Client: The target is a DUF6968 domain-containing protein from Dyella, possibly just one domain of it: MIPMNPDQIDVVIARRTFQVKGGREAELIIGAPQPFTDGDYFRPFQVTGLGDARVYYAGGVDAYQALILALKKITIHLLTLPEVVNGEVQWLDGSEPNLGLLASP

My starting nanobody is: EVQLVESGGGLVQPGGSLRLSCAASGRTSSISYMGWFRQAPGQEREFVALIDVSDGFTDYSDSAKGRFTISRDNAKNTVYLQMNSLKPEDTGVYFCAAHVLTYRLNYYWGQGTQVTVSS

Computed backbone of the complex, before any changes:
Amino acid sequence: MIPMNPDQIDVVIARRTFQVKGGREAELIIGAPQPFTDGDYFRPFQVTGLGDARVYYAGGVDAYQALILALKKITIHLLTLPEVVNGEVQWLDGSEPNLGLLASP
Amino acid sequence: EVQLVESGGGLVQPGGSLRLSCAASGRTSSISYMGWFRQAPGQEREFVALIDVSDGFTDYSDSAKGRFTISRDNAKNTVYLQMNSLKPEDTGVYFCAAHVLTYRLNYYWGQGTQVTVSS
């Protein structure tokens, strides 16, 4: 039996793995955009291994805007996780600023 | 370095409003995000709101959505938190935060301003 699970993303289009203190790992998962009935789109994303692992969404008037807004929301979501605030999470052994996420100068 | 100075905290009744301010100074050109975290006694510091200083994109914790609004004065490196419909569970020390682009995630913190919501 494979019940529908609202805490999982069915169609994954991108992943990124982070190193977490203590030899743990976390994963950002970005899903395919899904249209709303009113013509808007939403793009699901999820972080496993940190936080609550829930699926979050960003909406937009088309799939492109939903992607851009999802990337912005993902950045804030990750930066505000306690392990990230405490400096316990790295990407590429810490060689990339902001975990390789979008940042504004 | 970056210095943050908060103001605007105080005592307010449930349902009331407060507006917090945070002015950034020093090497502010590297700041990517500014915003607010809060901490109640005996609890961990928790996210409230952040704003992207370049384009104004905002996000909020679940507890803040619909009640709090973060905004920024682009010319002065100052952010504001308008807090409406305050509840006793909003009580705590509110810290201004600035995130600076580096090889490691760096937050700079203000000294905090007390917000107390009680009858």
């Amino acid at each position: 039996m494979i019940p529908m699970n609202p805490d999982q993303i069915d169609v994954v289009i991108a992943r990124r793995t982070f190193q977490v203190k203590g030899g743990r790992e976390a994963e950002l998962i970005i899903g395919a955009p899904q249209p709303f009935t009113d013509g808007d789109y939403f793009r699901p994303f999820q972080v496993t291994g940190l936080g609550d692992a829930r699926v979050y969404y960003a909406g937009g008037v088309d799939a492109y805007q939903a992607l851009i807004l999802a990337l912005k929301k993902i950045t804030i979501h990750l930066l505000t996780l306690p392990e990230v605030v405490n400096g316990e999470v790295q990407w590429l052994d810490g060689s990339e600023p902001n975990l390789g996420l979008l940042a504004s100068p | 370095e970056v210095q943050l100075v908060e103001s605007g905290g105080g005592l307010v009744q449930p349902g009331g409003s407060l507006r917090l301010s945070c002015a950034a100074s020093g090497r502010t050109s590297s700041i990517s995000y500014m915003g607010w975290f809060r901490q109640a006694p005996g609890q961990e510091r928790e996210f409230v709101a952040l704003i992207d200083v370049s384009d104004g994109f905002t996000d909020y914790s679940d507890s803040a959505k619909g009640r709090f609004t973060i905004s920024r004065d682009n010319a002065k490196n100052t952010v504001y938190l308008q807090m409406n419909s305050l509840k006793p569970e909003d009580t705590g020390v509110y810290f201004c935060a600035a995130h600076v682009l580096t090889y490691r995630l760096n937050y700079y913190w203000g000294q905090g301003t007390q917000v107390t919501v009680s009858s």

Where is the site?

Consultant: Numbering each chain sequentially, it covers the target's helical residues L69, K72, K73, T75, I76, L79, T80, P82, V84 and V85, along with R54 and a loop running from P97 to S104. All structures and effects here come from comparing computed models, not from measurement.

Client: What does D52N, in the nanobody's CDR2, do?

Consultant: The starting design has no reliable pose, so D52 has no assignable contacts. The variant ranks far higher and becomes the baseline. N52 only grazes target S104, which hardly explains such a gain, though shedding a negative charge may help.

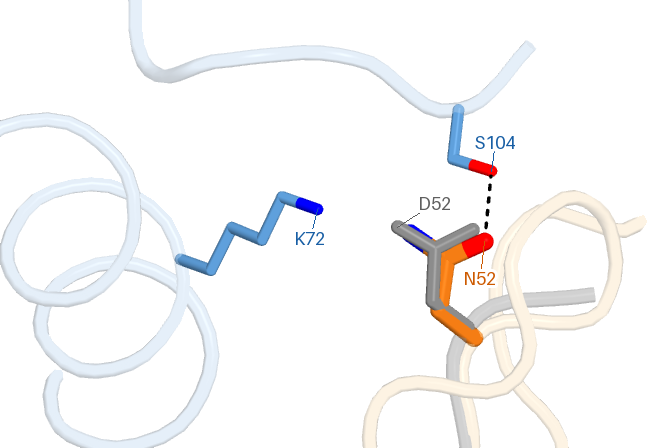
D52N near target K72 and S104, with the old side chain in gray, the new one in orange and target residues in blue. Here and below, any dashes link polar atoms that lie close in one sampled model; the text goes by what most predictions agree on, which may be fewer bonds.

Client: And L101M, in CDR3?

Consultant: The nanobody's L101 rests against target N98 and A103. The mutation is predicted to be neutral, so leucine stays. Methionine, similar in size and greasiness, meets the same partners.

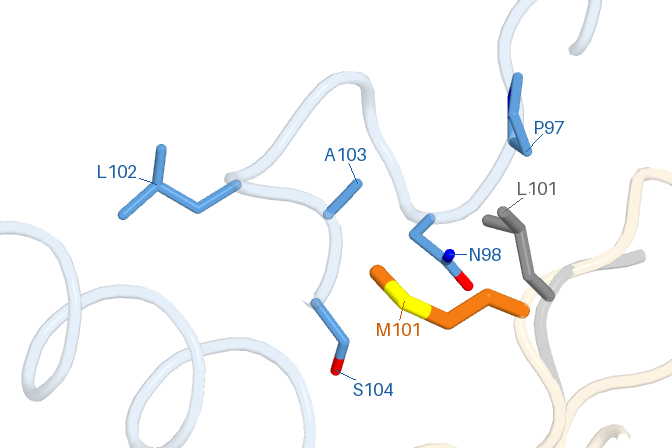
L101M with target P97, N98, L102, A103 and S104.

Client: What about Y103G, which removes a whole side chain?

Consultant: This CDR3 tyrosine lies against target S95, E96 and P97. The predicted effect is positive, and the baseline becomes D52N+Y103G. Glycine just brushes P97, so added contact is not the reason. Perhaps the ring is awkward to accommodate, or glycine lets the loop bend more favorably.

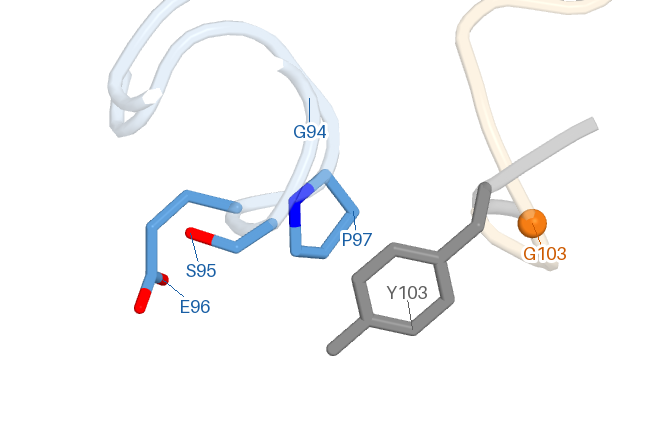
Y103G beside target G94, S95, E96 and P97.

Client: How does S32N fare in CDR1?

Consultant: S32 has no lasting contact with the target. The variant ranks about level and is not kept. Asparagine skims target N98 and S104, probably too lightly to matter.

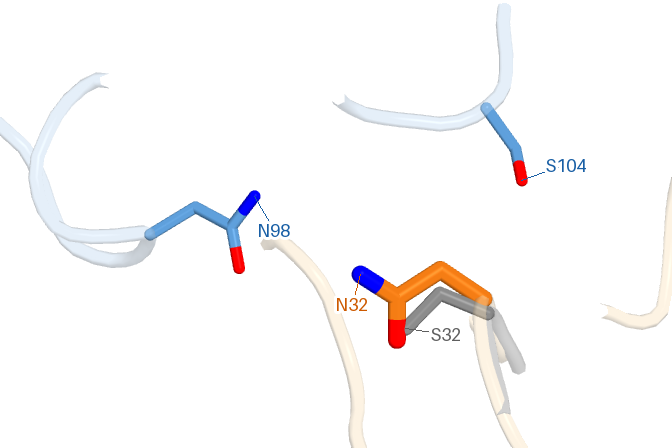
S32N with target N98 and S104.

Client: And next door, Y33D?

Consultant: Y33 sits on T75, I76 and L79 of the target helix. This variant ranks far lower. It has no dependable pose, plausibly because a short, charged side chain cannot cover that largely nonpolar patch and is costly to strip of water.

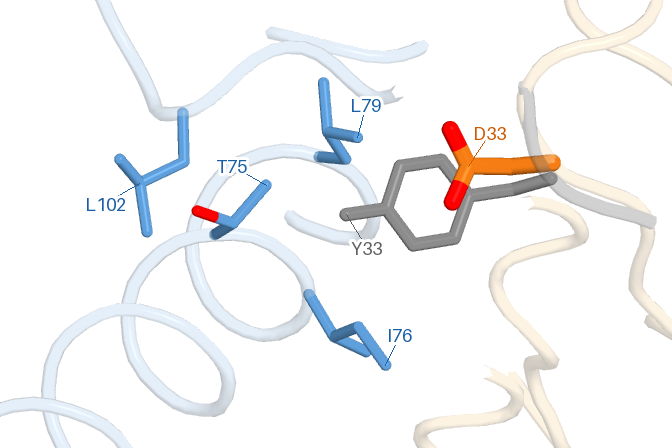
Y33D laid onto the earlier design's pose, with target T75, I76, L79 and L102.

Client: What does L101Q do?

Consultant: In the current baseline, the nanobody's L101 only skirts target P97, N98, A103, S104 and P105. The predicted effect is negligible, and leucine remains. Glutamine leans on A103. That a polar side chain does as well suggests the leucine is not deeply buried.

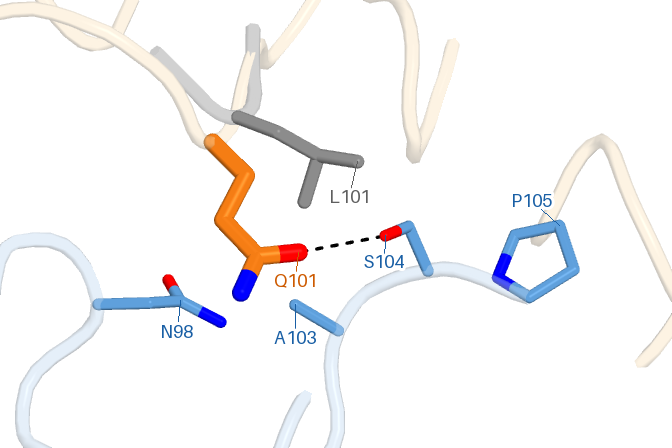
L101Q with target N98, A103, S104 and P105.

Client: And L105I, also in CDR3?

Consultant: L105 nestles against target L79, N98 and L99. The swap is predicted to be neutral and is not adopted. Isoleucine holds no consistent contact, but the nanobody's L101 now settles on target A103, which may offset the loss.

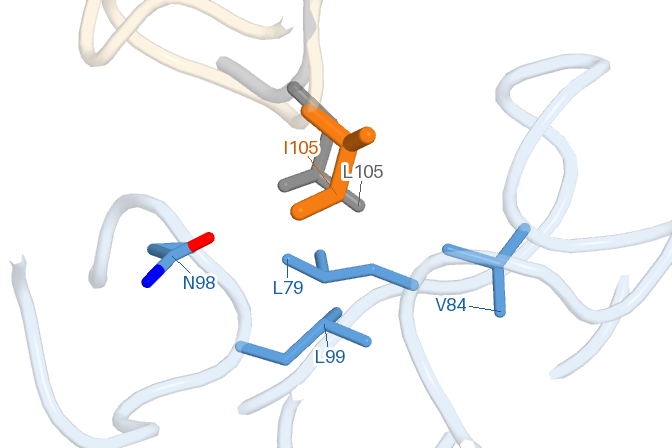
L105I with target L79, V84, N98 and L99.

Client: How about T58V in CDR2?

Consultant: T58 makes glancing contact with target I76. The ranking hardly moves, so threonine stays. Valine has nearly the same shape and the same faint contact, suggesting that the hydroxyl contributes little.

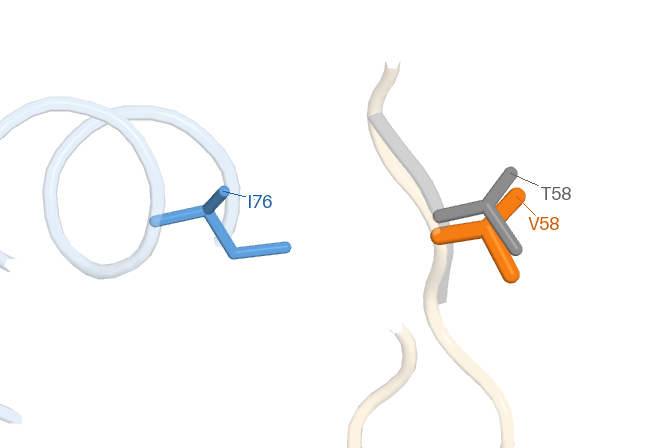
T58V beside target I76.

Client: What happens with Y33R?

Consultant: It replaces the tyrosine covering target T75, I76 and L79. The predicted effect is strongly negative. No reliable pose emerges. Arginine has the length that aspartate lacks, so the likely shared problem is a charge on this nonpolar surface, perhaps worsened here by nearby target lysines.

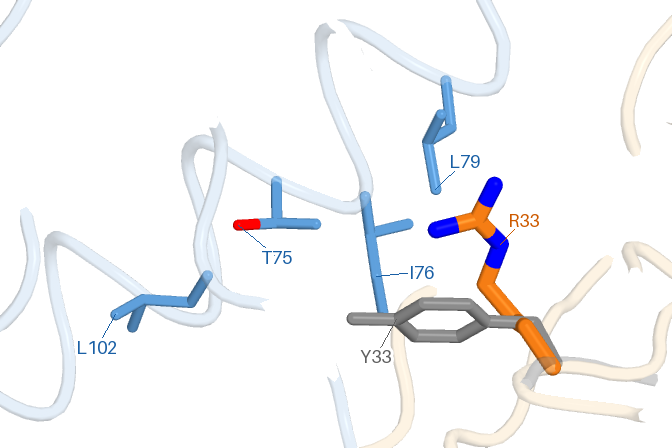
Y33R laid onto the earlier design's pose, with target T75, I76, L79 and L102.

Client: And N52P?

Consultant: In the present baseline, N52 forms a hydrogen bond with target S104. The variant ranks lower. Proline has no stable contact, and the interface shifts. The nanobody's V53, D55 and L101 gain packing on target P105, K72 and A103, respectively. However, Y33 leaves target T75, F57 leaves I76, and D59 loses its salt bridge to K73. Proline cannot donate a hydrogen bond, and its rigid backbone may reshape CDR2.

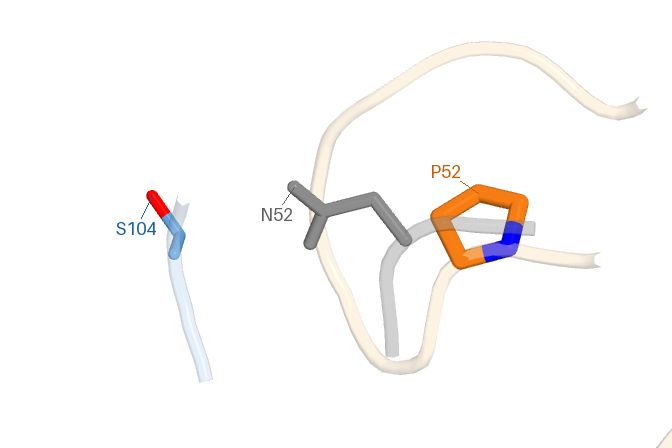
N52P near target S104.

Client: What about D59Y?

Consultant: D59, in CDR2, pairs its charge with target K73 and rests on I76. The mutation is predicted to be strongly deleterious. Tyrosine still meets I76, but the salt bridge is gone, and the nanobody's F57 comes away from target K72, K73 and I76. Its S54 gains contact with target P105, apparently small compensation. The aspartate likely helps hold CDR2 against the helix.

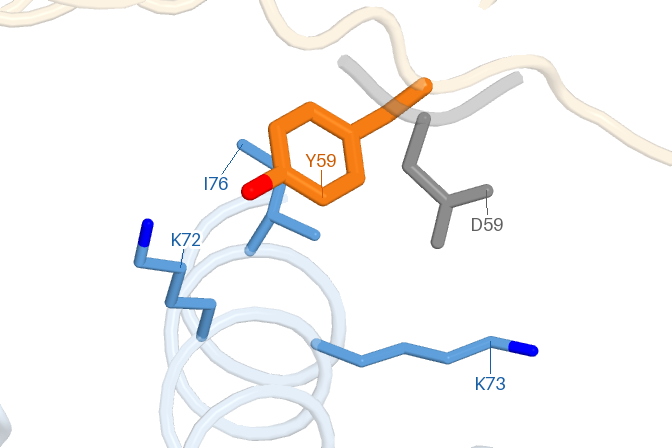
D59Y with target K72, K73 and I76.

Client: How does R104P fare in CDR3?

Consultant: R104 has no regular partner on the target. The mutation is predicted to be neutral and is left out. Proline finds no partner either, so this position seems to need neither the charge nor much backbone freedom.

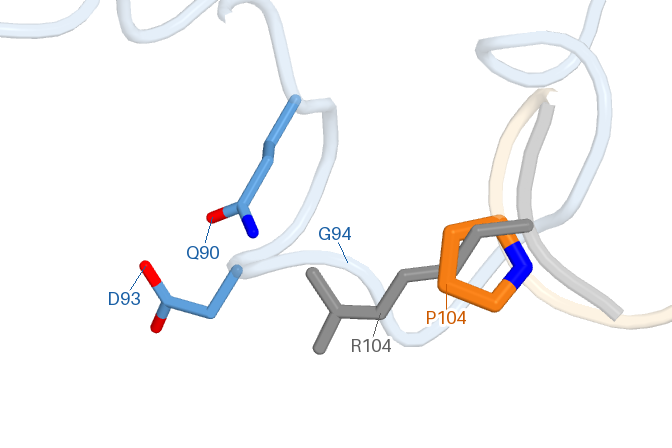
R104P with target Q90, D93 and G94.

Client: And D55H in CDR2?

Consultant: D55 forms a salt bridge with target K72. The variant ranks far lower than the baseline. Its pose is too uncertain to assign contacts. Histidine has no negative charge to offer the lysine, so, as with D59, losing the charge pair is the likely cause.

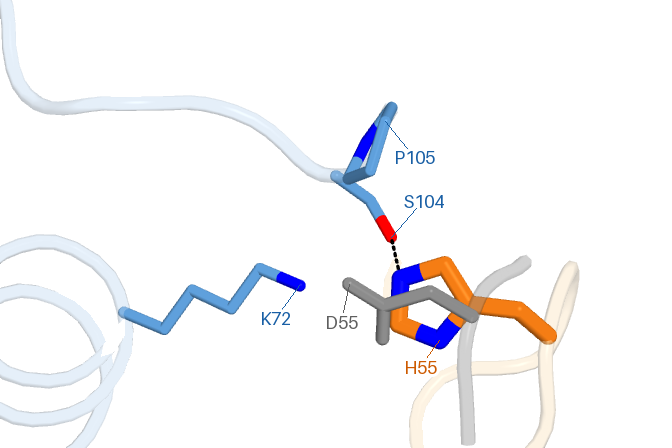
D55H with target K72, S104 and P105.

Client: What does Y33M do?

Consultant: Again the starting point is the tyrosine on target T75, I76 and L79. The predicted effect is negative, though milder than with aspartate or arginine. Methionine keeps those partners, while the nanobody's L50 and S54 pick up target T80 and P105. The contacts alone do not explain the drop. Nonpolar character seems enough to preserve the pose, but a broad, rigid ring probably fits better than a flexible chain.

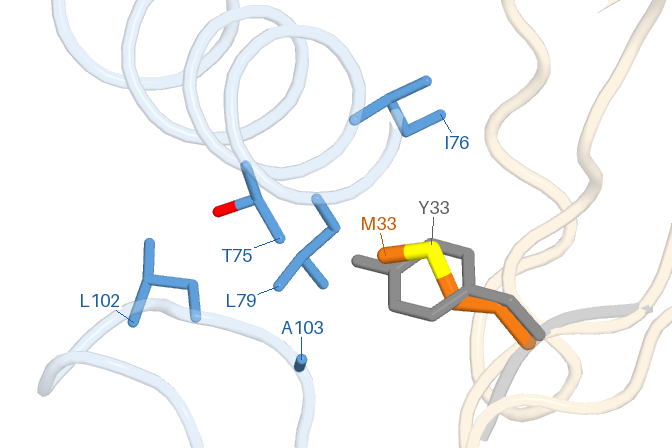
Y33M with target T75, I76, L79, L102 and A103.

Client: And L101W?

Consultant: The nanobody's leucine is still in only light contact with target P97, N98 and A103 through P105. The mutation is predicted to be beneficial, making D52N+Y103G+L101W the baseline. Tryptophan packs against target L79, N98, A103 and the target's own L101. Since methionine and glutamine make no difference, the gain probably comes from a large, flat ring that spans the gap between the target's helix and loop.

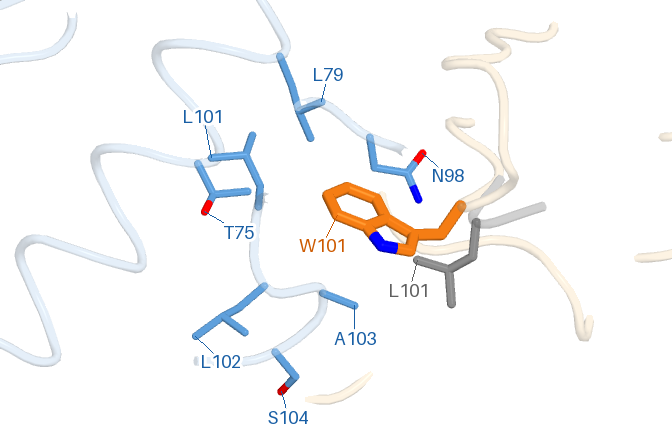
L101W with target T75, L79, N98, L101, L102, A103 and S104.

Client: What about F57M in CDR2?

Consultant: F57 lies across target L69, K72, K73 and I76. This variant ranks lower. Methionine keeps all but L69. Elsewhere, the nanobody's F37 loses target T80 and D59 loses its salt bridge with K73, although K65 also moves away from that like-charged lysine. The ring probably covers the helix's nonpolar residues and lysine stems more fully, steadying the contacts around it.

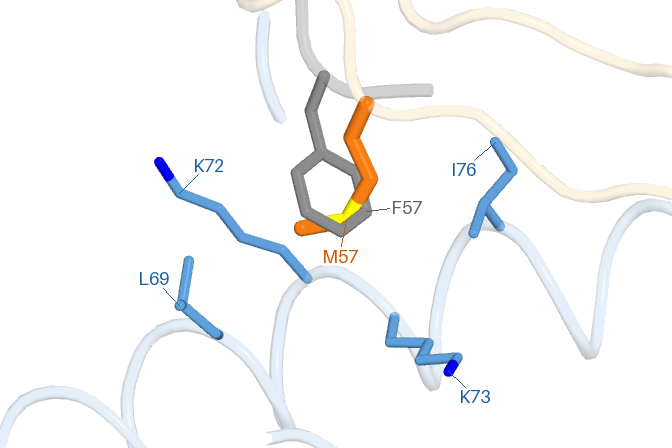
F57M with target L69, K72, K73 and I76.

Client: How does S54D compare?

Consultant: The nanobody's S54 scarcely reaches target S104. There is no appreciable predicted effect, and serine stays. Aspartate makes no persistent contact, so an extra negative charge in CDR2 seems to bring nothing without a partner.

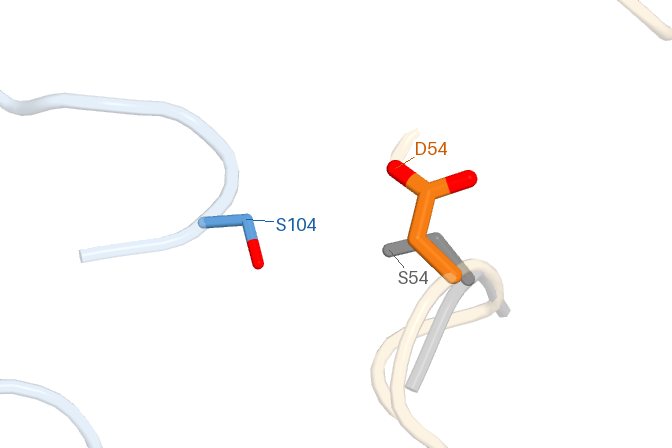
S54D near target S104.

Client: And T102R in CDR3?

Consultant: T102 lightly touches target N98. The mutation is predicted to be deleterious and is not carried forward. Arginine finds no steady partner, while the nanobody's S54 gains contact with target P105. These small changes leave the decline unexplained, though a bulky charge might disturb the loop beside W101.

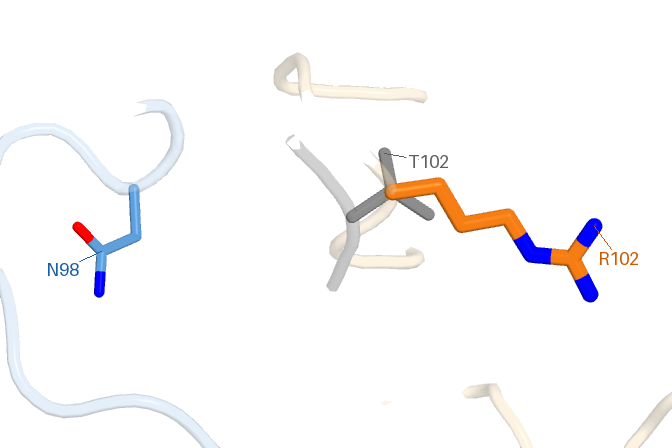
T102R beside target N98.

Client: Which design comes out best overall?

Consultant: D52N+Y103G+L101W, which ranks far higher than the start. Its predicted interface is moderately confident, and whether it really binds is unknown.

Its sequence is: EVQLVESGGGLVQPGGSLRLSCAASGRTSSISYMGWFRQAPGQEREFVALINVSDGFTDYSDSAKGRFTISRDNAKNTVYLQMNSLKPEDTGVYFCAAHVWTGRLNYYWGQGTQVTVSS

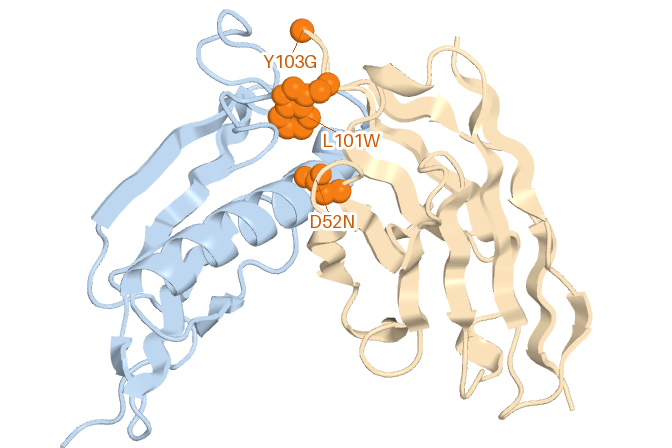
The whole final complex, with the target in pale blue, the nanobody in pale orange and the side chains that differ from the start as orange spheres.

Client: So what does this target want from a binder?

Consultant: The predictions favor aromatic rings on its helix, supported by acidic partners for its lysines. The nanobody's Y33 covers target T75, I76 and L79, F57 covers the face from L69 to I76, and W101 links L79 to the target's loop. D55 and D59 pair with target K72 and K73.

Other modelled contacts are not probed by any mutation here. The nanobody's F37, F47, Y107 and W109 cover target T80 and V85 between them, and L50 meets I76. H99 rests on target L79, whose backbone accepts a hydrogen bond from Y107, and D62 pairs with target R54.

On the nanobody, the predictions also favor asparagine over aspartate or proline at 52, and glycine over tyrosine at 103. Positions 32, 54, 58, 104 and 105 tolerate the substitutions tried. What they disfavor is a charge at 33, methionine in place of the rings at 33 or 57, arginine at 102, and giving up the aspartate at 55 or 59.